Target, a bacterial ferritin: MISKALQKELIIQLNKEFHSAYIYLGMSAYSSKEGFNGAASWFLIQYQEEVSHGMKLFKYLEDQNVELSLPTIDAVKVEYKSLLDVFKKSLAHEQTMTKNLNNLSDLAMKDKDHATYNLLQWYVTEQVEEEATVGEIIDHIKLVGDNGYGLYTIDKELASRSFVDPTQE

Starting design, a 78-residue minibinder: GNSPNVTARPEKSPEPGRYIIYVNDDGKPFVLRMSKEFLEAIIEAMERELRERDDPQARALYEALKKALEEIKRRYGE

Structure prediction before any mutation:
């Protein structure tokens, strides 16, 4: 049912979802080390969301009887210049994920694979929210610059995030 | 003159309790989306920094955001 070409791309995307979780775990570790415990918590919740994205795709591929391969998940470089830098790299990562999901959606539509296309639209909608949320955080950090009180205030706000499983909708 | 030209115009967000603030920071436009309470906290943090390190650009931004907060309180009864 899913074309062989699309199956290969979905397996690659599955790997990218778990790599995304690993990236966010690294961003959490960086933030904690720099004393931004609110950002560390925020990124750890983002890690959990990316795991849920991977598990949703994994379950779909199982339901479609796709023969899975689980290749190496690339290492994560935990090296950032600042709180602003780590969130900018988060946005760039999300933009790359959005591009990948748009390309998969195009392939599903070309294949007339309505089930896979519908699955991917859930992800596309999630990316809109993820980019917007990170963009807001970047704007707040830019507003305060290197202001220590400002950065502390933003970090405190980041700590208020709670994990809500997005796949339960 | 030499004074930074910073403006900030608030609007009520479709999301309850949140505001959109259109900032023009000396020719560099950007938008902030936050709650009134978070904006208050940020303004307080900016004021504390300015007491330690007075910076004309940062002061102009602080003053513009303070005016935006006053407008929020006046227009929306908060």
């Amino acid at each position: 049912m899913i074309s062989k070409a699309l199956q290969k791309e979905l397996i690659i995307q599955l790997n990218k979802e778990f790599h995304s979780a690993y990236i966010y775990l690294g961003m959490s570790a960086y933030s904690s080390k720099e004393g931004f415990n609110g950002a560390a918590s925020w990124f750890l919740i983002q890690y959990q969301e990316e795991v849920s994205h991977g598990m949703k795709l994994f379950k779909y591929l199982e339901d479609q009887n796709v023969e899975l391969s689980l290749p190496t998940i690339d290492a994560v470089k935990v090296e950032y210049k600042s709180l602003l830098d780590v969130f900018k790299k988060s946005l760039a990562h999300e933009q790359t994920m959005t591009k990948n999901l748009n390309n998969l959606s195009d392939l599903a539509m070309k294949d007339k694979d309505h089930a896979t296309y519908n699955l991917l639209q859930w992800y596309v909608t999630e990316q809109v929210e993820e980019e917007a949320t990170v963009g807001e955080i970047i704007d707040h950090i830019k507003l305060v610059g290197d202001n220590g009180y400002g950065l502390y205030t933003i970090d405190k706000e980041l700590a208020s995030r709670s994990f809500v499983d997005p796949t339960q909708e | 003159g030499n004074s930074p030209n910073v403006t900030a115009r608030p609007e009520k967000s479709p999301e309850p309790g949140r505001y959109i603030i259109y900032v023009n920071d000396d020719g560099k436009p950007f938008v902030l989306r936050m709650s009134k309470e978070f904006l208050e906290a940020i303004i307080e943090a900016m004021e504390r920094e300015l007491r330690e390190r007075d910076d004309p650009q940062a002061r102009a931004l602080y003053e513009a955001l303070k005016k935006a907060l006053e407008e929020i309180k006046r227009r929306y009864g908060e």

The site is a mostly helical stretch of ferritin from E136 to E157, mixing nonpolar side chains such as L143, V144 and I154 with acidic ones such as E136 and D139. The binder faces it with its third strand, two helices and a loop. Below, residues numbered above 78 are the target's and the rest are the binder's. All structures and binding effects are computed, not measured. Each round mutates the parent, the best design so far.

In round 1, strand residue V31 grazes D139, and A41 in the first helix grazes T153. What does V31->R/A41->L do?

It comes out behind in the prediction and is dropped. No reliable pose emerges, so crowding by either larger side chain is only a possible explanation.

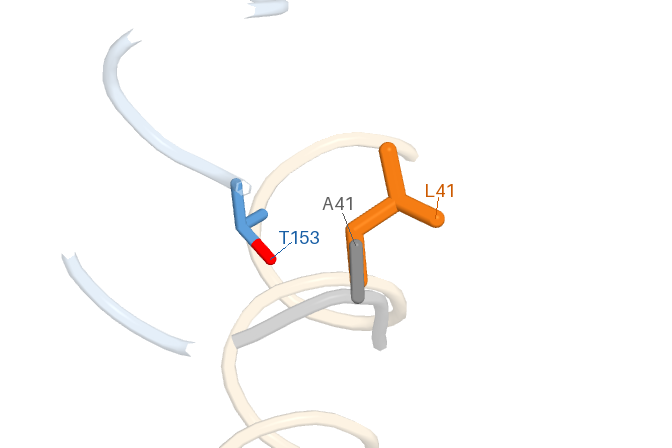
A41->L beside target T153, with the old side chain gray, the new one orange and the target residue blue. Dashes in these pictures mark polar contacts in a single prediction; the text counts only contacts that most of the models share.

In the first helix, A45 lies against Y149 and forms a backbone hydrogen bond with N147, which E49 also touches. How does A45->S/E49->R fare in round 2?

Predicted binding weakens greatly, and the parent stays. The variant cannot be placed with confidence. The fit around N147 may be sensitive, but either mutation could be responsible.

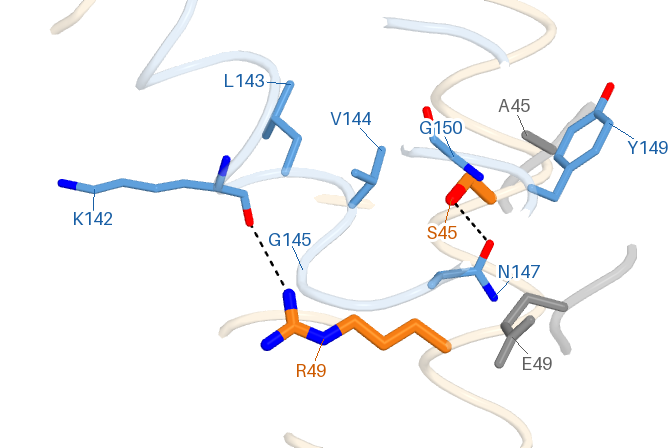
A45->S/E49->R with target residues including N147 and Y149.

Round 3 tries F30->I/L32->F on the strand, where both old residues rest on L143 and L32 also meets D139. What follows?

The prediction is about level, and the parent is retained. F32 keeps the leucine's partners, while I30 has no steady contact, suggesting that the ring at position 30 is dispensable in this pairing.

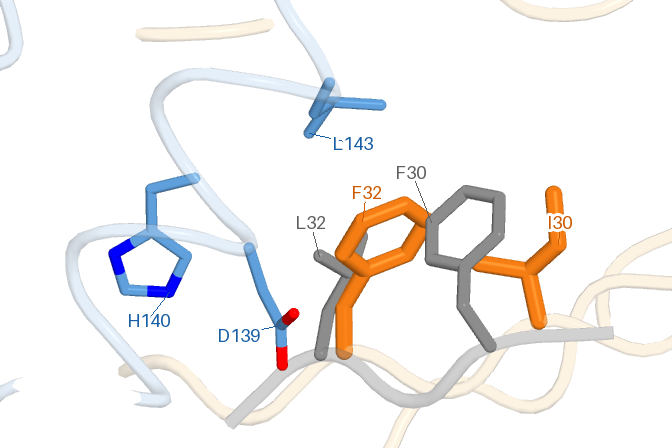
F30->I/L32->F with target D139, H140 and L143.

F30 shares L143 with L61 of the second helix. What happens with F30->M/L61->A in round 4?

The pair is predicted to weaken binding and is set aside. Reduced packing around L143 is plausible, though there is no dependable pose to check.

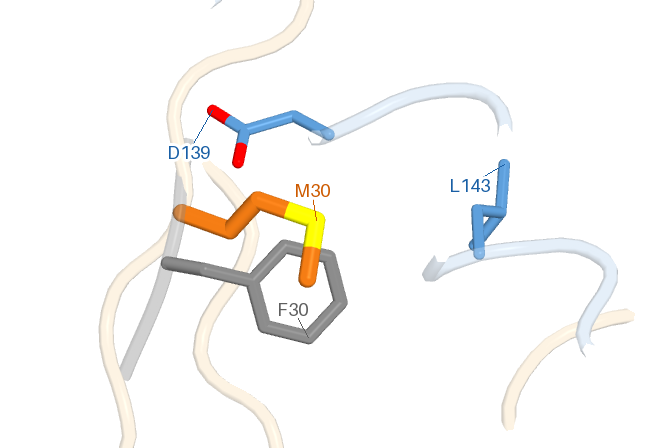
F30->M near target D139 and L143.

Round 5 changes A41, which only brushes T153. Does A41->S matter?

Predicted binding is essentially unchanged, so alanine stays. Serine touches T153 just as lightly, suggesting room for a small hydroxyl but no reward for it.

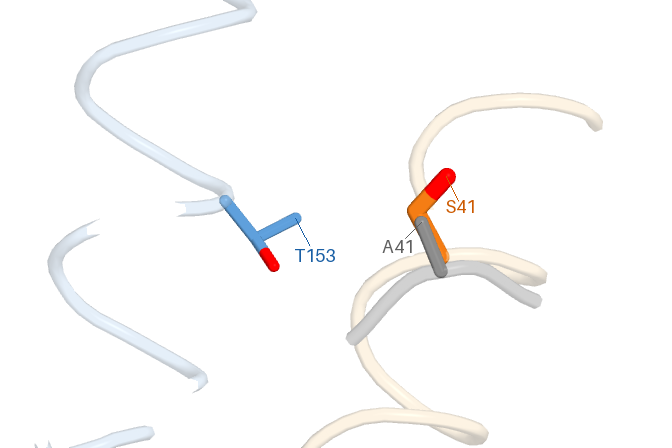
A41->S beside target T153.

On the strand, V31 skims D139, while R33 lies against E136 and makes a backbone hydrogen bond with H140. How does V31->T/R33->K compare in round 6?

It comes out ahead in the prediction and becomes the parent. T31 and K33 make the same contacts as their predecessors, which leaves the gain unexplained.

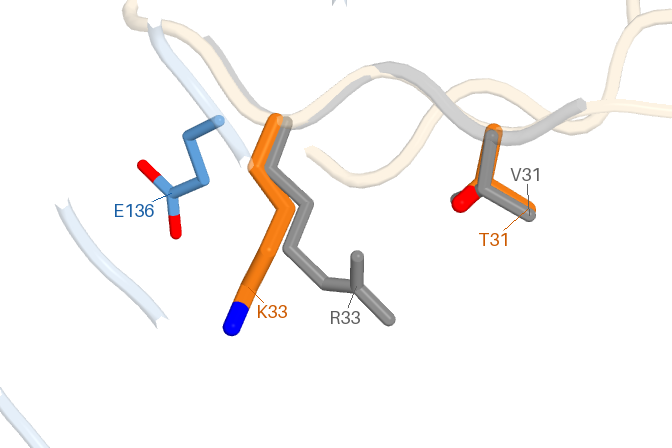
V31->T/R33->K with target E136.

R48, in the first helix, leans on Y149. What does reversing its charge with R48->E do in round 7?

The mutation is predicted to weaken binding and is not kept. E48 has no steady contact, E52 loses its packing and hydrogen bond with Y149, and I42 leaves T153, although E49 gains a hydrogen bond to N147. Arginine's long side chain may help seat this helix.

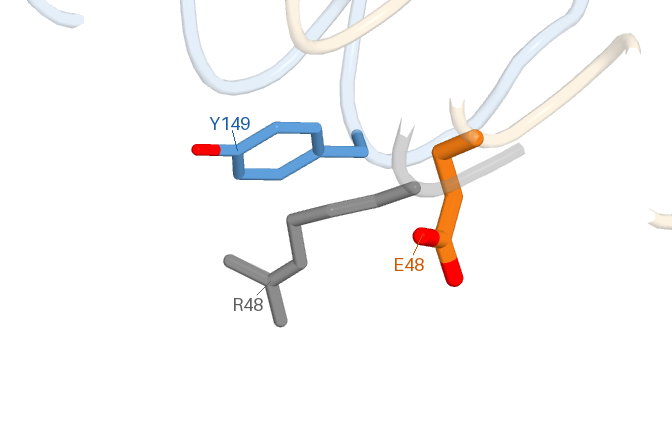
R48->E beside target Y149.

Loop residue R18 forms a salt bridge with E136, and E49 rests on N147. Where does R18->A/E49->V land in round 8?

It falls behind in the prediction, leaving the parent in place. V49 still meets N147, but the salt bridge and the E52 hydrogen bond to Y149 disappear, and I42 shifts from V144 and T153 to L143 and I154. The lost bonds or the altered helix packing could account for the cost.

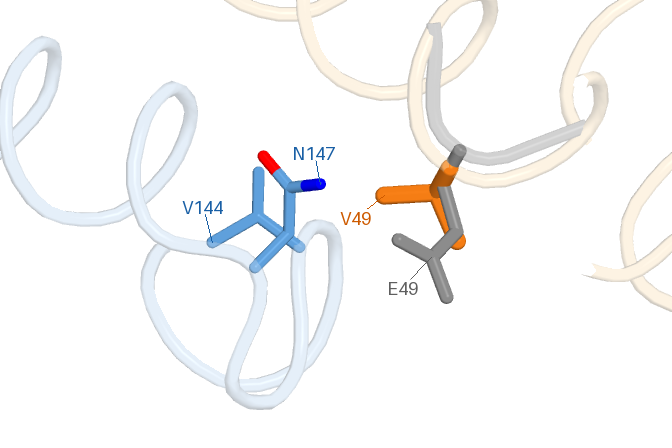
E49->V with target V144 and N147, the old binder overlaid on the new pose.

Round 9 brings A41->T/M46->L to the first helix, where the old residues lightly touch T153 and N147, respectively. What is the effect?

The variant comes out far behind in the prediction and is discarded. It has no trustworthy pose. Threonine's branched side chain suits helices poorly, which might distinguish it from the tolerated serine, but M46->L could also be the cause.

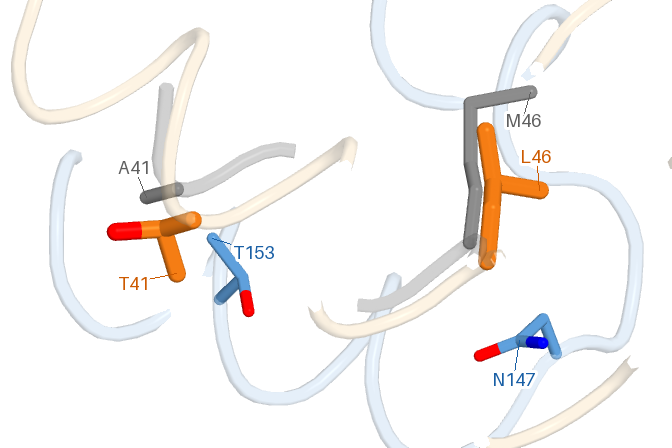
A41->T/M46->L with target N147 and T153.

Along the same helix, I42 contacts V144 and T153, while E52 touches and hydrogen-bonds to Y149. What comes of I42->V/E52->H in round 10?

Binding is predicted to weaken, so neither mutation is kept. The pose is uncertain; valine's shorter reach or loss of the glutamate's hydrogen bond might be at fault.

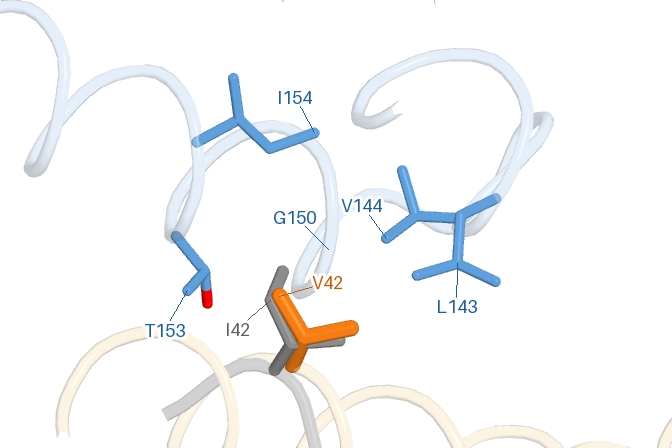
I42->V among target L143, V144, G150, T153 and I154.

L65 in the second helix sits against L143. How does L65->H do in round 11?

This single mutation puts the design far behind in the prediction, and leucine stays. No convincing pose is found. Polar histidine probably disrupts nonpolar packing, either against L143 or within the binder.

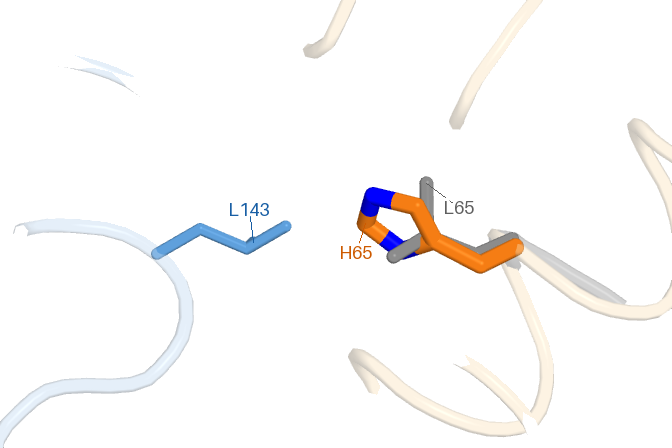
L65->H near target L143, the variant overlaid on the earlier design's pose.

Nearby L61 also sits against L143. What about L61->K in round 12?

It is predicted to strengthen binding greatly and gives the new parent. K61 only grazes L143, so the contacts do not explain the gain. A positive charge may suit this acidic region of the target.

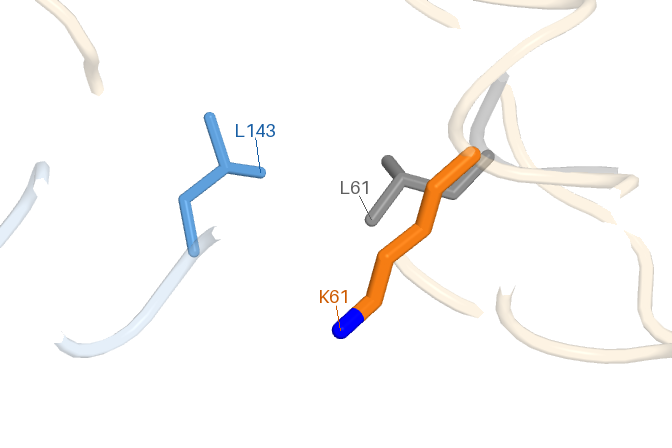
L61->K near target L143.

F38, in the first helix, nestles among H140, T153, I154 and E157, and R48 lies on Y149. What does round 13's F38->Q/R48->E yield?

Predicted binding drops sharply, and the parent stands. Q38 merely brushes H140 and E157, while E48 does reach Y149 this time. I42 leaves T153 and, along with M46, settles on L143. Losing the aromatic ring's broad packing probably matters, but R48->E was unfavorable alone and may share the blame.

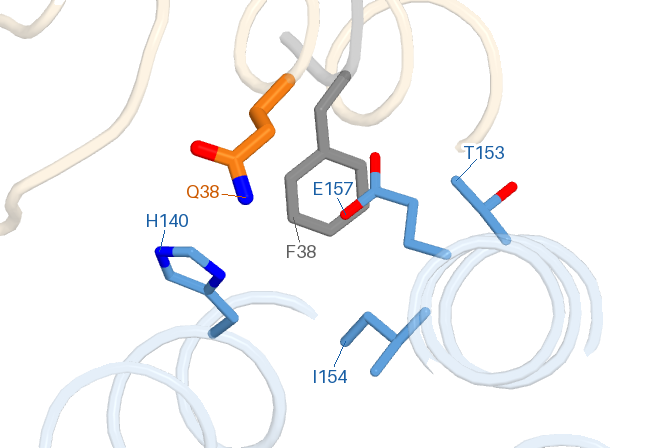
F38->Q among target H140, T153, I154 and E157.

In the current parent, F30 only skims L143, and E49 still rests on N147. How does F30->L/E49->L turn out in round 14?

The pair comes out ahead in the prediction and is carried forward. L30 fits against D139, K142 and L143, and L49 keeps the N147 contact. T31 gains a backbone hydrogen bond with D139, M46 packs against L143, and K61 hydrogen-bonds to the L143 backbone. Leucine may let the strand sit more snugly, though neither mutation is tested alone.

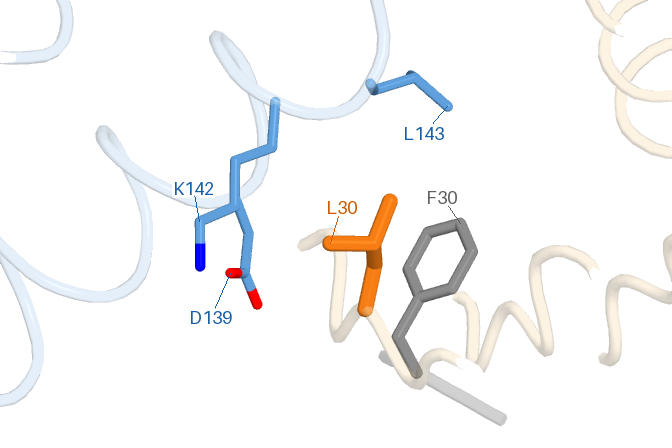
F30->L with target D139, K142 and L143.

R18 still pairs with E136, and M46 now lies on L143. What results from R18->K/M46->F in round 15?

Binding is predicted to strengthen, and both mutations are kept. F46 covers L143 and V144, while I42 gives up V144 and K18 has no steady target contact. The ring's wider nonpolar surface may outweigh the lost salt bridge, but the two effects are not separated.

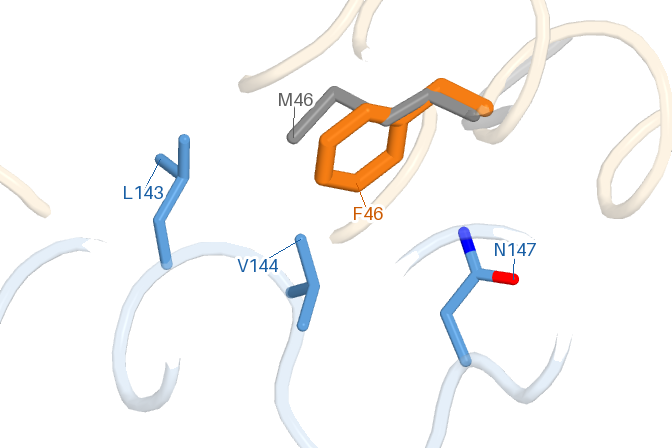
M46->F with target L143, V144 and N147.

The best design overall carries R18->K/F30->L/V31->T/R33->K/M46->F/E49->L/L61->K. It comes out far ahead of the start in the prediction, with a confidently modelled interface.

Its sequence: GNSPNVTARPEKSPEPGKYIIYVNDDGKPLTLKMSKEFLEAIIEAFERLLRERDDPQARAKYEALKKALEEIKRRYGE

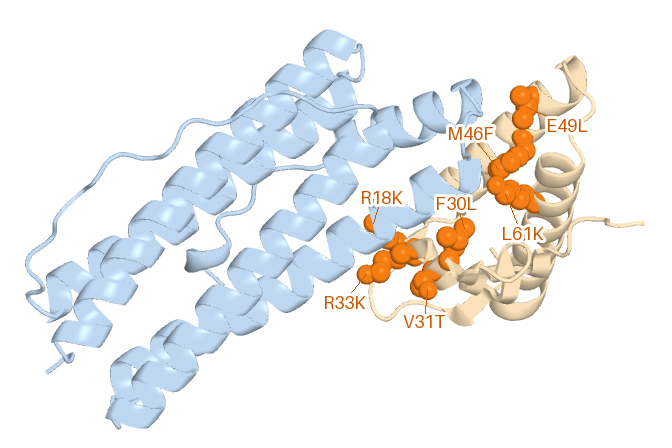
The whole final complex, with the target pale blue, the binder pale orange and side chains that differ from the start as orange spheres.

The predictions favor a binder that covers target L143 and V144 with nonpolar side chains. Leucine at 30, leucine or phenylalanine at 32 and phenylalanine at 46 fill this role, although the evidence for each comes from paired mutations. They also favor keeping aromatic F38 among H140, T153, I154 and E157, with I42 on T153. Around N147 and Y149, the preferred set is a small A45, a long R48, L49 and a hydrogen-bonding E52.

Polar contacts border this packing. T31 and K33 make backbone hydrogen bonds with D139 and H140, and K33 and R53 form salt bridges with E136 and D146, whereas the bridge from position 18 appears dispensable. Lysine at 61 is the clearest single gain. The predictions argue against histidine at 65 and glutamate at 48 and, less certainly because the mutations came in pairs, against glutamine at 38, valine at 42, serine at 45, arginine at 49 or side chains larger than serine at 41.